Engineer: A lone tryptophan sits beside a helical face rich in alanine and glycine on our target, a YCII-related domain-containing protein.

The target sequence is: MQFMLICNESPEDFAKRTDPTDADAYWGAWGAFIGAMTEAGILRKADCLQGPQTATTLRLRSGKREVADGPFAETKEQLGGYFVIDVPDLDAALEWAAQSPSAPTGSVEIRPVVPDPACND

The starting minibinder, 88 residues long, is: SERENLERFLRVREILAGILAYMKENKERGEEDKYEAATLILKNFIKYTGERVEKAAKEGTMSPEIVEMFRELLKDTAEKLKEIEESQ

Modelled complex:
Amino acid sequence: MQFMLICNESPEDFAKRTDPTDADAYWGAWGAFIGAMTEAGILRKADCLQGPQTATTLRLRSGKREVADGPFAETKEQLGGYFVIDVPDLDAALEWAAQSPSAPTGSVEIRPVVPDPACND
Amino acid sequence: SERENLERFLRVREILAGILAYMKENKERGEEDKYEAATLILKNFIKYTGERVEKAAKEGTMSPEIVEMFRELLKDTAEKLKEIEESQ
């Protein structure tokens, strides 16, 4: 089964991405998590997203564009990225999600991916 | 190829050294949840790298020299993990 791991980070951890003192450890921890999933052969997709200050939200209402700076929802935890993993079940997905660098101070939302009917041969 | 296996060895060695340093630093700082998450990463990395190396050895897709390099790396990493877990 495929699951999306949606990684949200505390603002303090997110800030470490560019802090000269912390950046190597920050990216190293994420690289290690990615590496472990790769070694297990379960990683299907991954993207690291830029911070929420770079986000733009579009809505169409009565044929007019509403464009706002920022993410759809303002939260204390900041969407940092996602992975798609292929594991047997939710229990396995939880075991992998617990290893995320975002789990201790942020969160990991786990969402099953809808199977692709075109690949259902 | 032999070159691809050697490049993978060097990359894995660098990543494992980084995880160990991160674990030790966070344990010393009292960052218990980060330390525990990194410990899980390291244990799974050792497990799955070991499985891939042993499969490659059985199938003949990795030279005995590089297989032994991986085995020593994983053994040394597991010993260092144990030392960190036993420290105060």

Analyst: Every structure here, and every verdict on binding, is computed rather than measured. The binder's first helix lies against target Ala29 and Ala32, while its second runs from target Pro104 past Gln99 to Trp96 and Glu39.

Engineer: Is binding worse or better with Tyr48→Phe in the binder?

Analyst: Far worse, by prediction. Tyr48, on the second helix, rests against target Glu39, Ala40 and Trp96. Phenylalanine lacks only the hydroxyl, but the variant has no reliable placement to explain the loss.

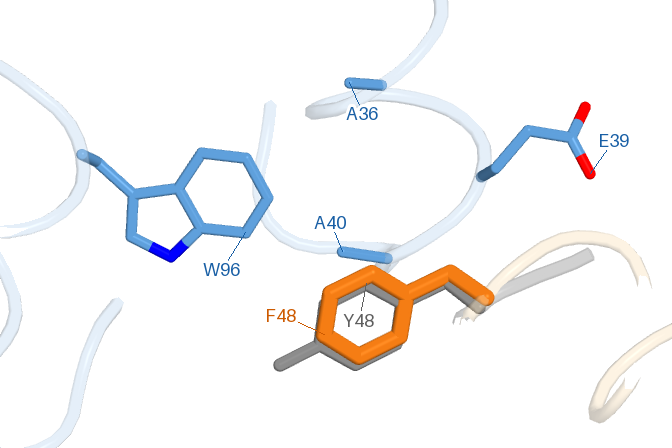
Tyr48→Phe, with the old side chain gray, the new one orange, and target Ala36, Glu39, Ala40 and Trp96 blue. Dashes in these pictures mark polar contacts in a single prediction; some don't hold up in repeat predictions, and the text doesn't count them.

Engineer: If Ile19→Val were the only difference, would binding stay the same?

Analyst: No, it is predicted to drop sharply. Ile19, on the first helix, touches target Ala32. With one carbon fewer there, the binder's position becomes uncertain.

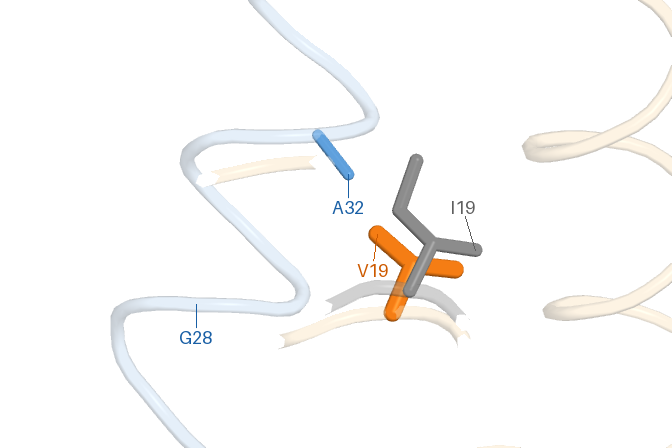
Ile19→Val beside target Gly28 and Ala32.

Engineer: Does Phe45→Tyr make the binder less sticky?

Analyst: Yes, far less sticky as modelled, with no dependable pose. Phe45, on the second helix, covers target Gly35, Ala36 and Glu39, where an added hydroxyl may lack room.

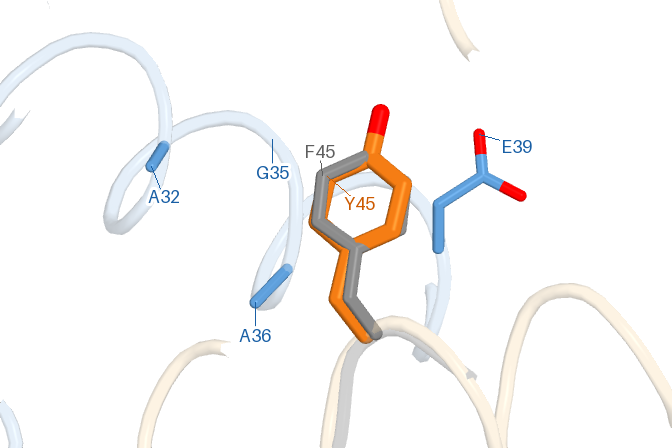
Phe45→Tyr overlaid on the earlier pose, near target Gly35, Ala36 and Glu39.

Engineer: Would switching to Tyr22→Val improve our hit?

Analyst: No, a large predicted setback. Tyr22, on the first helix, lies against target Ala29. Valine probably cannot replace the ring's broad surface, though its own contacts are unresolved.

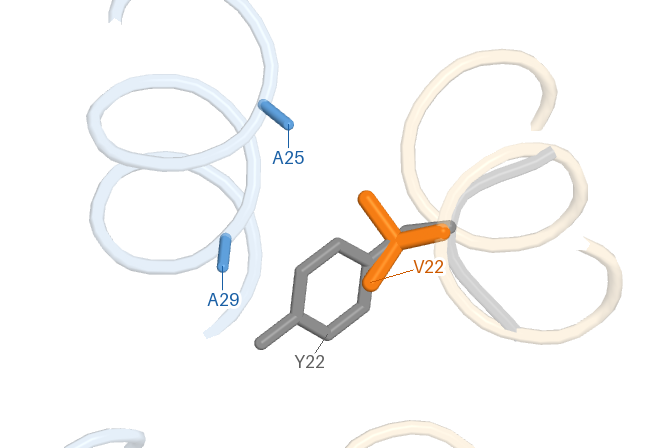
Tyr22→Val overlaid on the earlier pose, near target Ala25 and Ala29.

Engineer: Does binding rise after Arg52→Lys?

Analyst: No, predicted binding falls. Arg52, on the second helix, forms a salt bridge with target Glu39. Lysine keeps the charge, but this variant cannot be placed confidently, leaving the cause unclear.

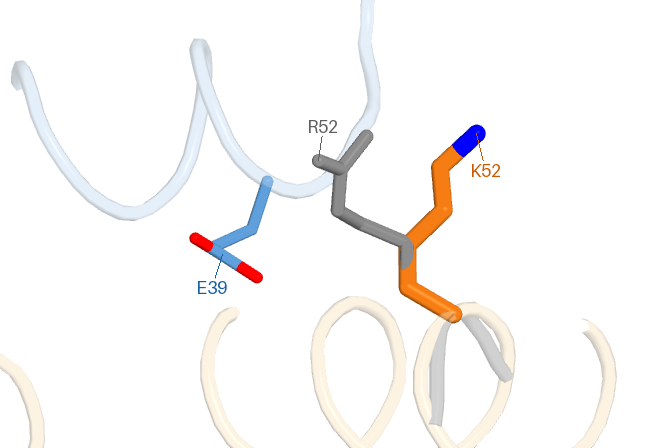
Arg52→Lys overlaid on the earlier pose, near target Glu39.

Engineer: How would binding shift with Ile41→Ala?

Analyst: It is expected to strengthen, making this the current lead. Ile41, on the second helix, presses against target Ala32, Phe33 and Gln99, whereas alanine only grazes Phe33, Ala36 and Gln99. Binder Ala37 gains contact with target Gln99, although binder Thr49 loses its hydrogen bond to target Glu39. Less bulk may let the helix settle better.

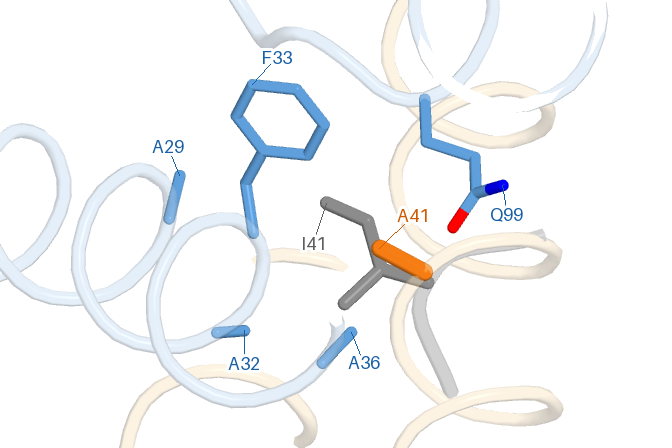
Ile41→Ala among target Ala32, Phe33, Ala36 and Gln99.

Engineer: On this lead, is binding worse or better with Arg52→Lys?

Analyst: Far better, by prediction, and the substitution is kept. Lysine retains the packing and salt bridge with target Glu39, giving up arginine's hydrogen bond to the target's Thr38 backbone. Those contacts don't explain the gain, but the reversal suggests that lysine's value depends on binder Ala41.

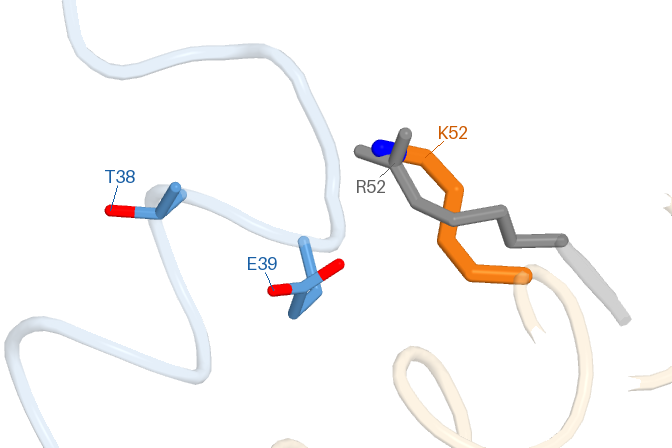
Arg52→Lys beside target Thr38 and Glu39.

Engineer: With Tyr22→Arg as the only change, would binding hold steady?

Analyst: No, computed binding decreases greatly, and no trustworthy pose emerges. Tyr22 now covers target Ala25 and Ala29, whose methyl groups probably suit a ring better than a flexible, charged chain.

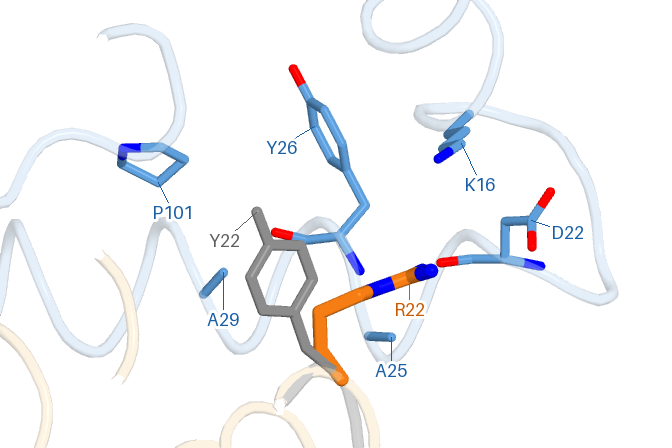
Tyr22→Arg overlaid on the earlier pose, near target Ala25, Tyr26 and Ala29.

Engineer: Does the binder become less sticky with Ile19→Ala?

Analyst: No, it is predicted to be stickier, and this becomes the current lead. Isoleucine leans on target Ala29 and Ala32, while alanine just brushes them and Gly28. A methyl may fit this flat surface better. Valine's loss came in the starting design, so size alone may not explain both results.

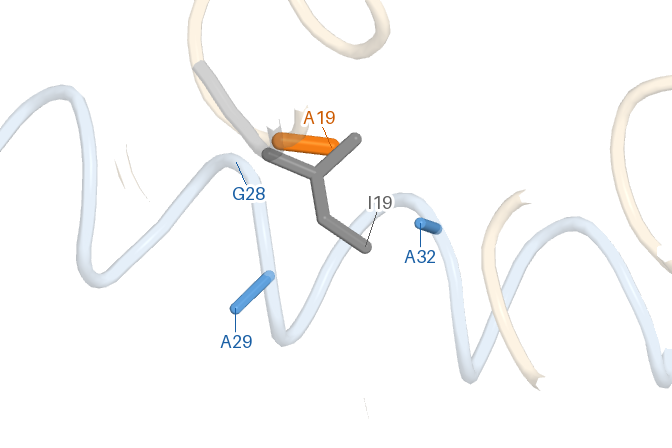
Ile19→Ala facing target Gly28, Ala29 and Ala32.

Engineer: Would the Tyr48→Val variant improve on the current lead?

Analyst: No, a predicted setback. Valine keeps target Glu39 and Ala40 and adds Ala36, but misses Trp96. Binder Asn44 picks up target Ala36 and Trp96, apparently without making up for the ring.

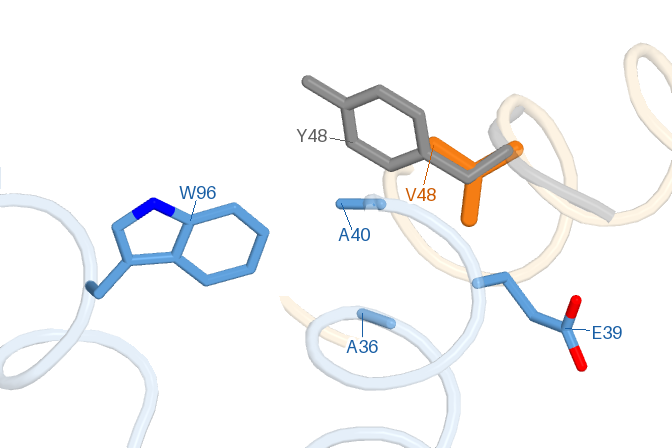
Tyr48→Val near target Ala36, Glu39, Ala40 and Trp96.

Engineer: Tell me whether binding rises after Tyr48→Phe on this lead.

Analyst: No, it stays about flat in the prediction, so tyrosine remains. Phenylalanine still meets target Glu39, Ala40 and Trp96, though binder Lys52 loses its packing against that glutamate. The hydroxyl seems dispensable here, unlike in the starting design.

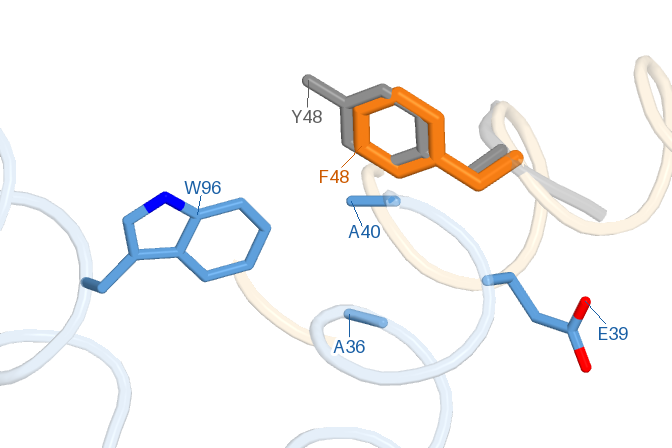
Tyr48→Phe near target Ala36, Glu39, Ala40 and Trp96.

Engineer: What would happen to binding if the binder took on Asn44→Tyr?

Analyst: It is expected to weaken greatly. Asn44, on the second helix, hydrogen-bonds to target Gln99. Tyrosine may break that bond and crowd the interface, but the variant's placement is too uncertain to tell.

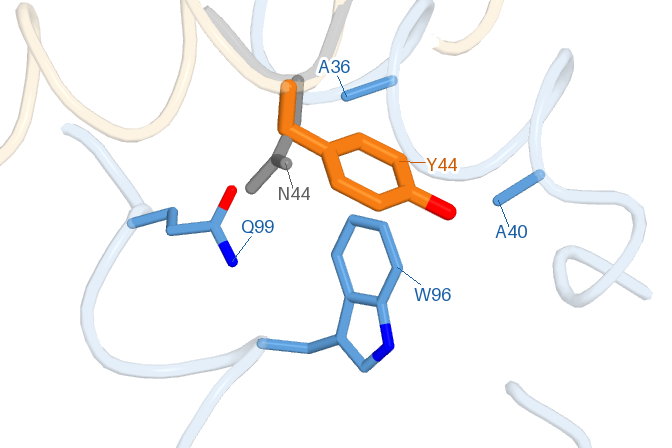
Asn44→Tyr overlaid on the earlier pose, near target Trp96 and Gln99.

Engineer: Is binding better or worse with Tyr48→Lys?

Analyst: Worse, as modelled. Lysine reaches target Glu39 and Ala40 but gains no salt bridge. Like valine, it loses target Trp96, which again suggests that aromatic packing matters.

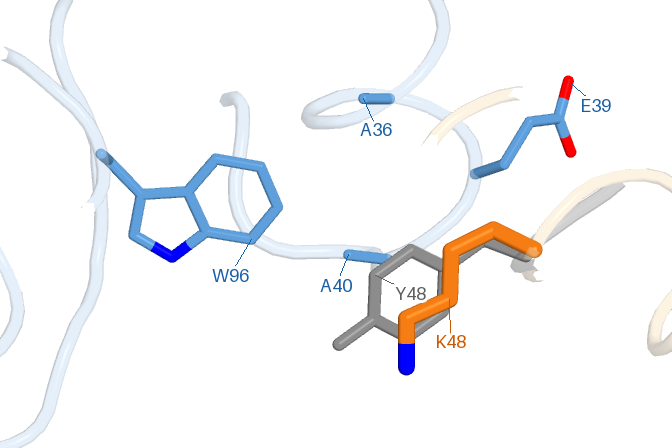
Tyr48→Lys near target Glu39, Ala40 and Trp96.

Engineer: If only Ile15→Thr differed, would binding remain the same?

Analyst: Yes, about the same by prediction, and the lead stands. Ile15, on the first helix, contacts target Gly31 and Ala32. The smaller, more polar threonine keeps only Gly31, so the other contact seems to matter little.

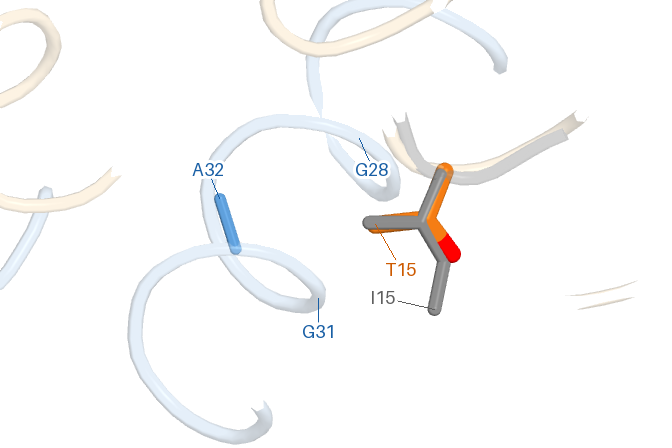
Ile15→Thr facing target Gly28, Gly31 and Ala32.

Engineer: Is the Ile15→Val variant less sticky?

Analyst: No, it is modelled as about equally sticky, so isoleucine stays. Valine preserves the contacts with target Gly31 and Ala32 and adds Gly28, without evident benefit.

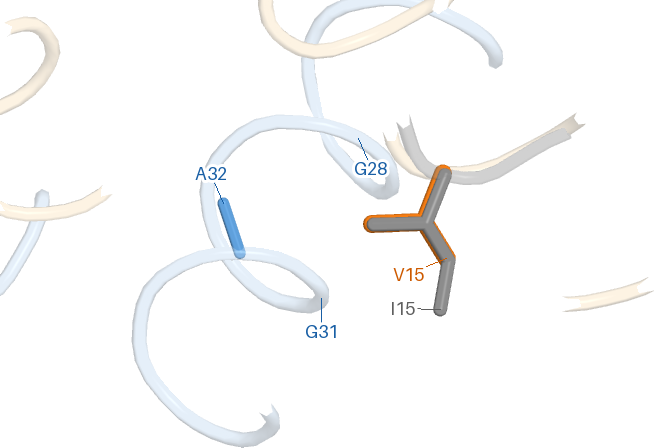
Ile15→Val facing target Gly28, Gly31 and Ala32.

Engineer: Would adopting Tyr22→Ile improve our hit?

Analyst: No, the predicted setback is large. Isoleucine still touches target Ala25 and Ala29, but binder Ala41 loses target Phe33. Tyrosine's flat ring may help seat the binder in a way that a branched chain cannot.

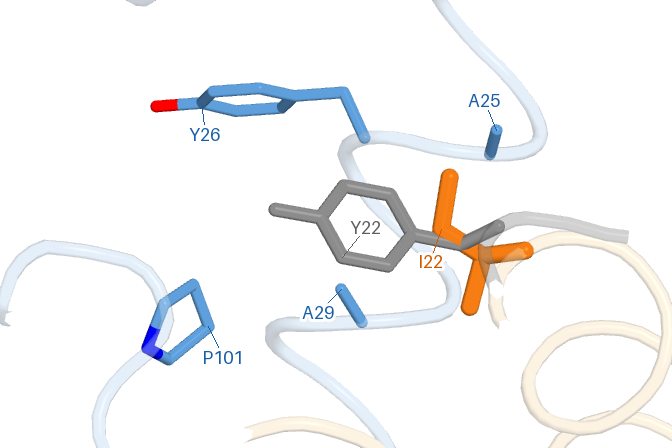
Tyr22→Ile near target Ala25, Tyr26, Ala29 and Pro101.

Engineer: Does binding go up after Gly18→Ile?

Analyst: No, computed binding falls. Gly18, on the first helix, skims target Asp24, Ala25 and Gly28, and isoleucine packs against that Gly28. Binder Ala37 and Asn44 gain target Pro104 and Trp96 respectively, while binder Lys34 loses target Thr105. The bulk may shift the binder unfavorably despite the new contacts.

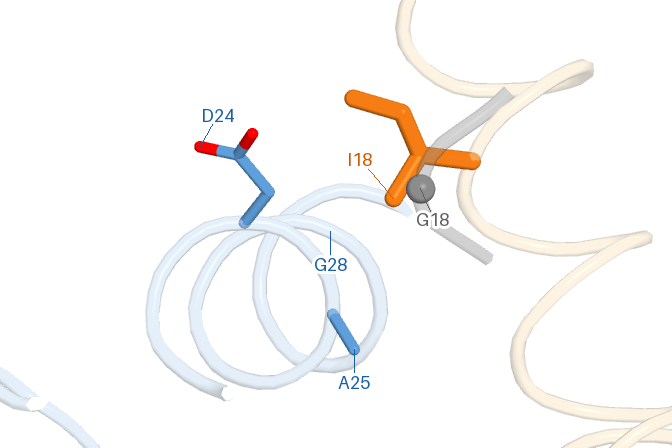
Gly18→Ile beside target Asp24, Ala25 and Gly28.

Engineer: How would binding respond to Phe45→Leu?

Analyst: It is expected to weaken. The ring spans target Ala32, Gly35, Ala36 and Glu39, and leucine falls short of Glu39. Binder Ala41 gains target Ala32, seemingly too little to compensate.

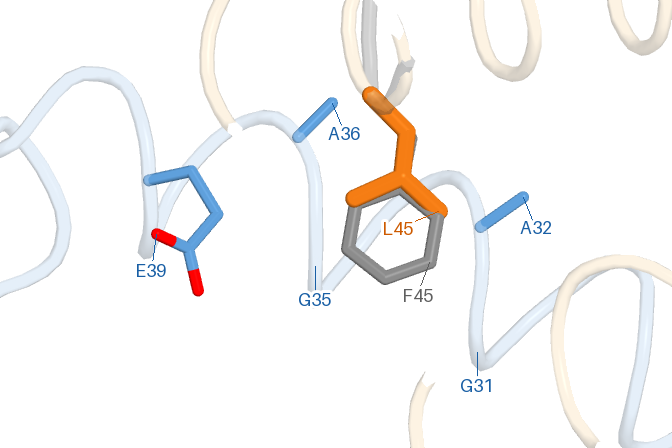
Phe45→Leu over target Ala32, Gly35, Ala36 and Glu39.

Engineer: Is binding worse or better with Ile15→Arg?

Analyst: Worse, by prediction. Arginine keeps target Gly31 and loses Ala32, as threonine does, but binder Lys34 and Ala41 also lose target Thr105 and Phe33 respectively. The long, charged chain may disturb the wider fit.

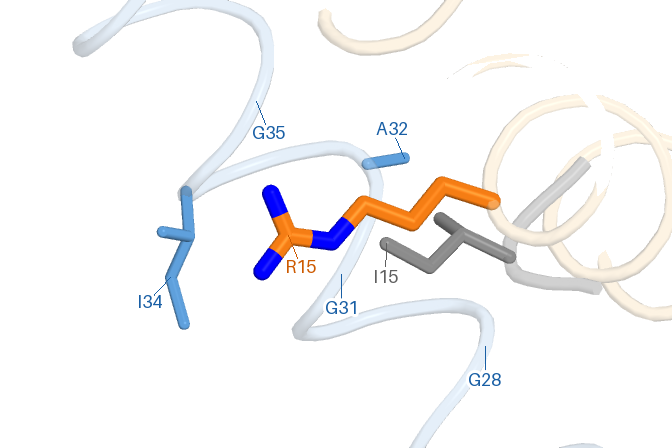
Ile15→Arg near target Gly31, Ala32, Ile34 and Gly35.

Engineer: Which design comes out best overall?

Analyst: The one carrying Ile19→Ala, Ile41→Ala and Arg52→Lys. It has a confidently modelled interface and is predicted to bind far better than the start.

Its sequence is: SERENLERFLRVREILAGALAYMKENKERGEEDKYEAATLALKNFIKYTGEKVEKAAKEGTMSPEIVEMFRELLKDTAEKLKEIEESQ

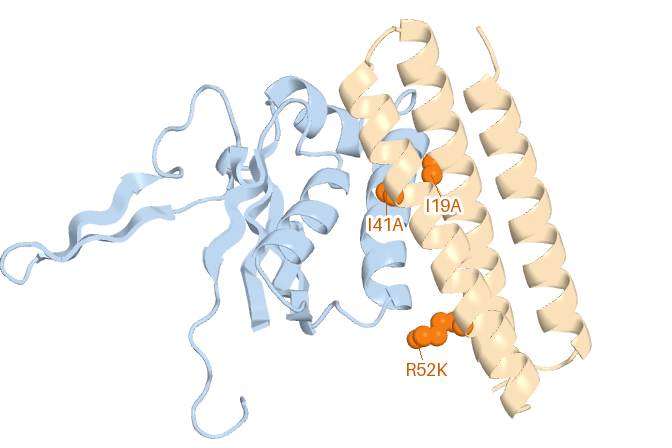
The whole complex, with the target pale blue, the binder pale orange, and side chains that differ from the start as orange spheres.

Engineer: So what does this target want from a binder?

Analyst: The predictions favor aromatic rings spread over its alanine-rich face. Binder Tyr22 covers target Ala25 and Ala29, binder Phe45 spans target Ala32 to Glu39, and binder Tyr48 reaches target Trp96. In the best design, phenylalanine serves about equally at 48.

Between those rings, they favor small binder residues: alanine at 19 and 41, and glycine over isoleucine at 18. Position 15 accepts isoleucine, valine or threonine. The favored polar partners are binder Asn44 for target Gln99 and, once Ala41 is present, binder Lys52 for target Glu39.

They argue against removing any of the three rings, placing tyrosine at 44 or 45, or placing arginine at 15. Valine at 19 also fares badly in the starting design, although a substitution's predicted effect can change, even reverse, when another binder position changes.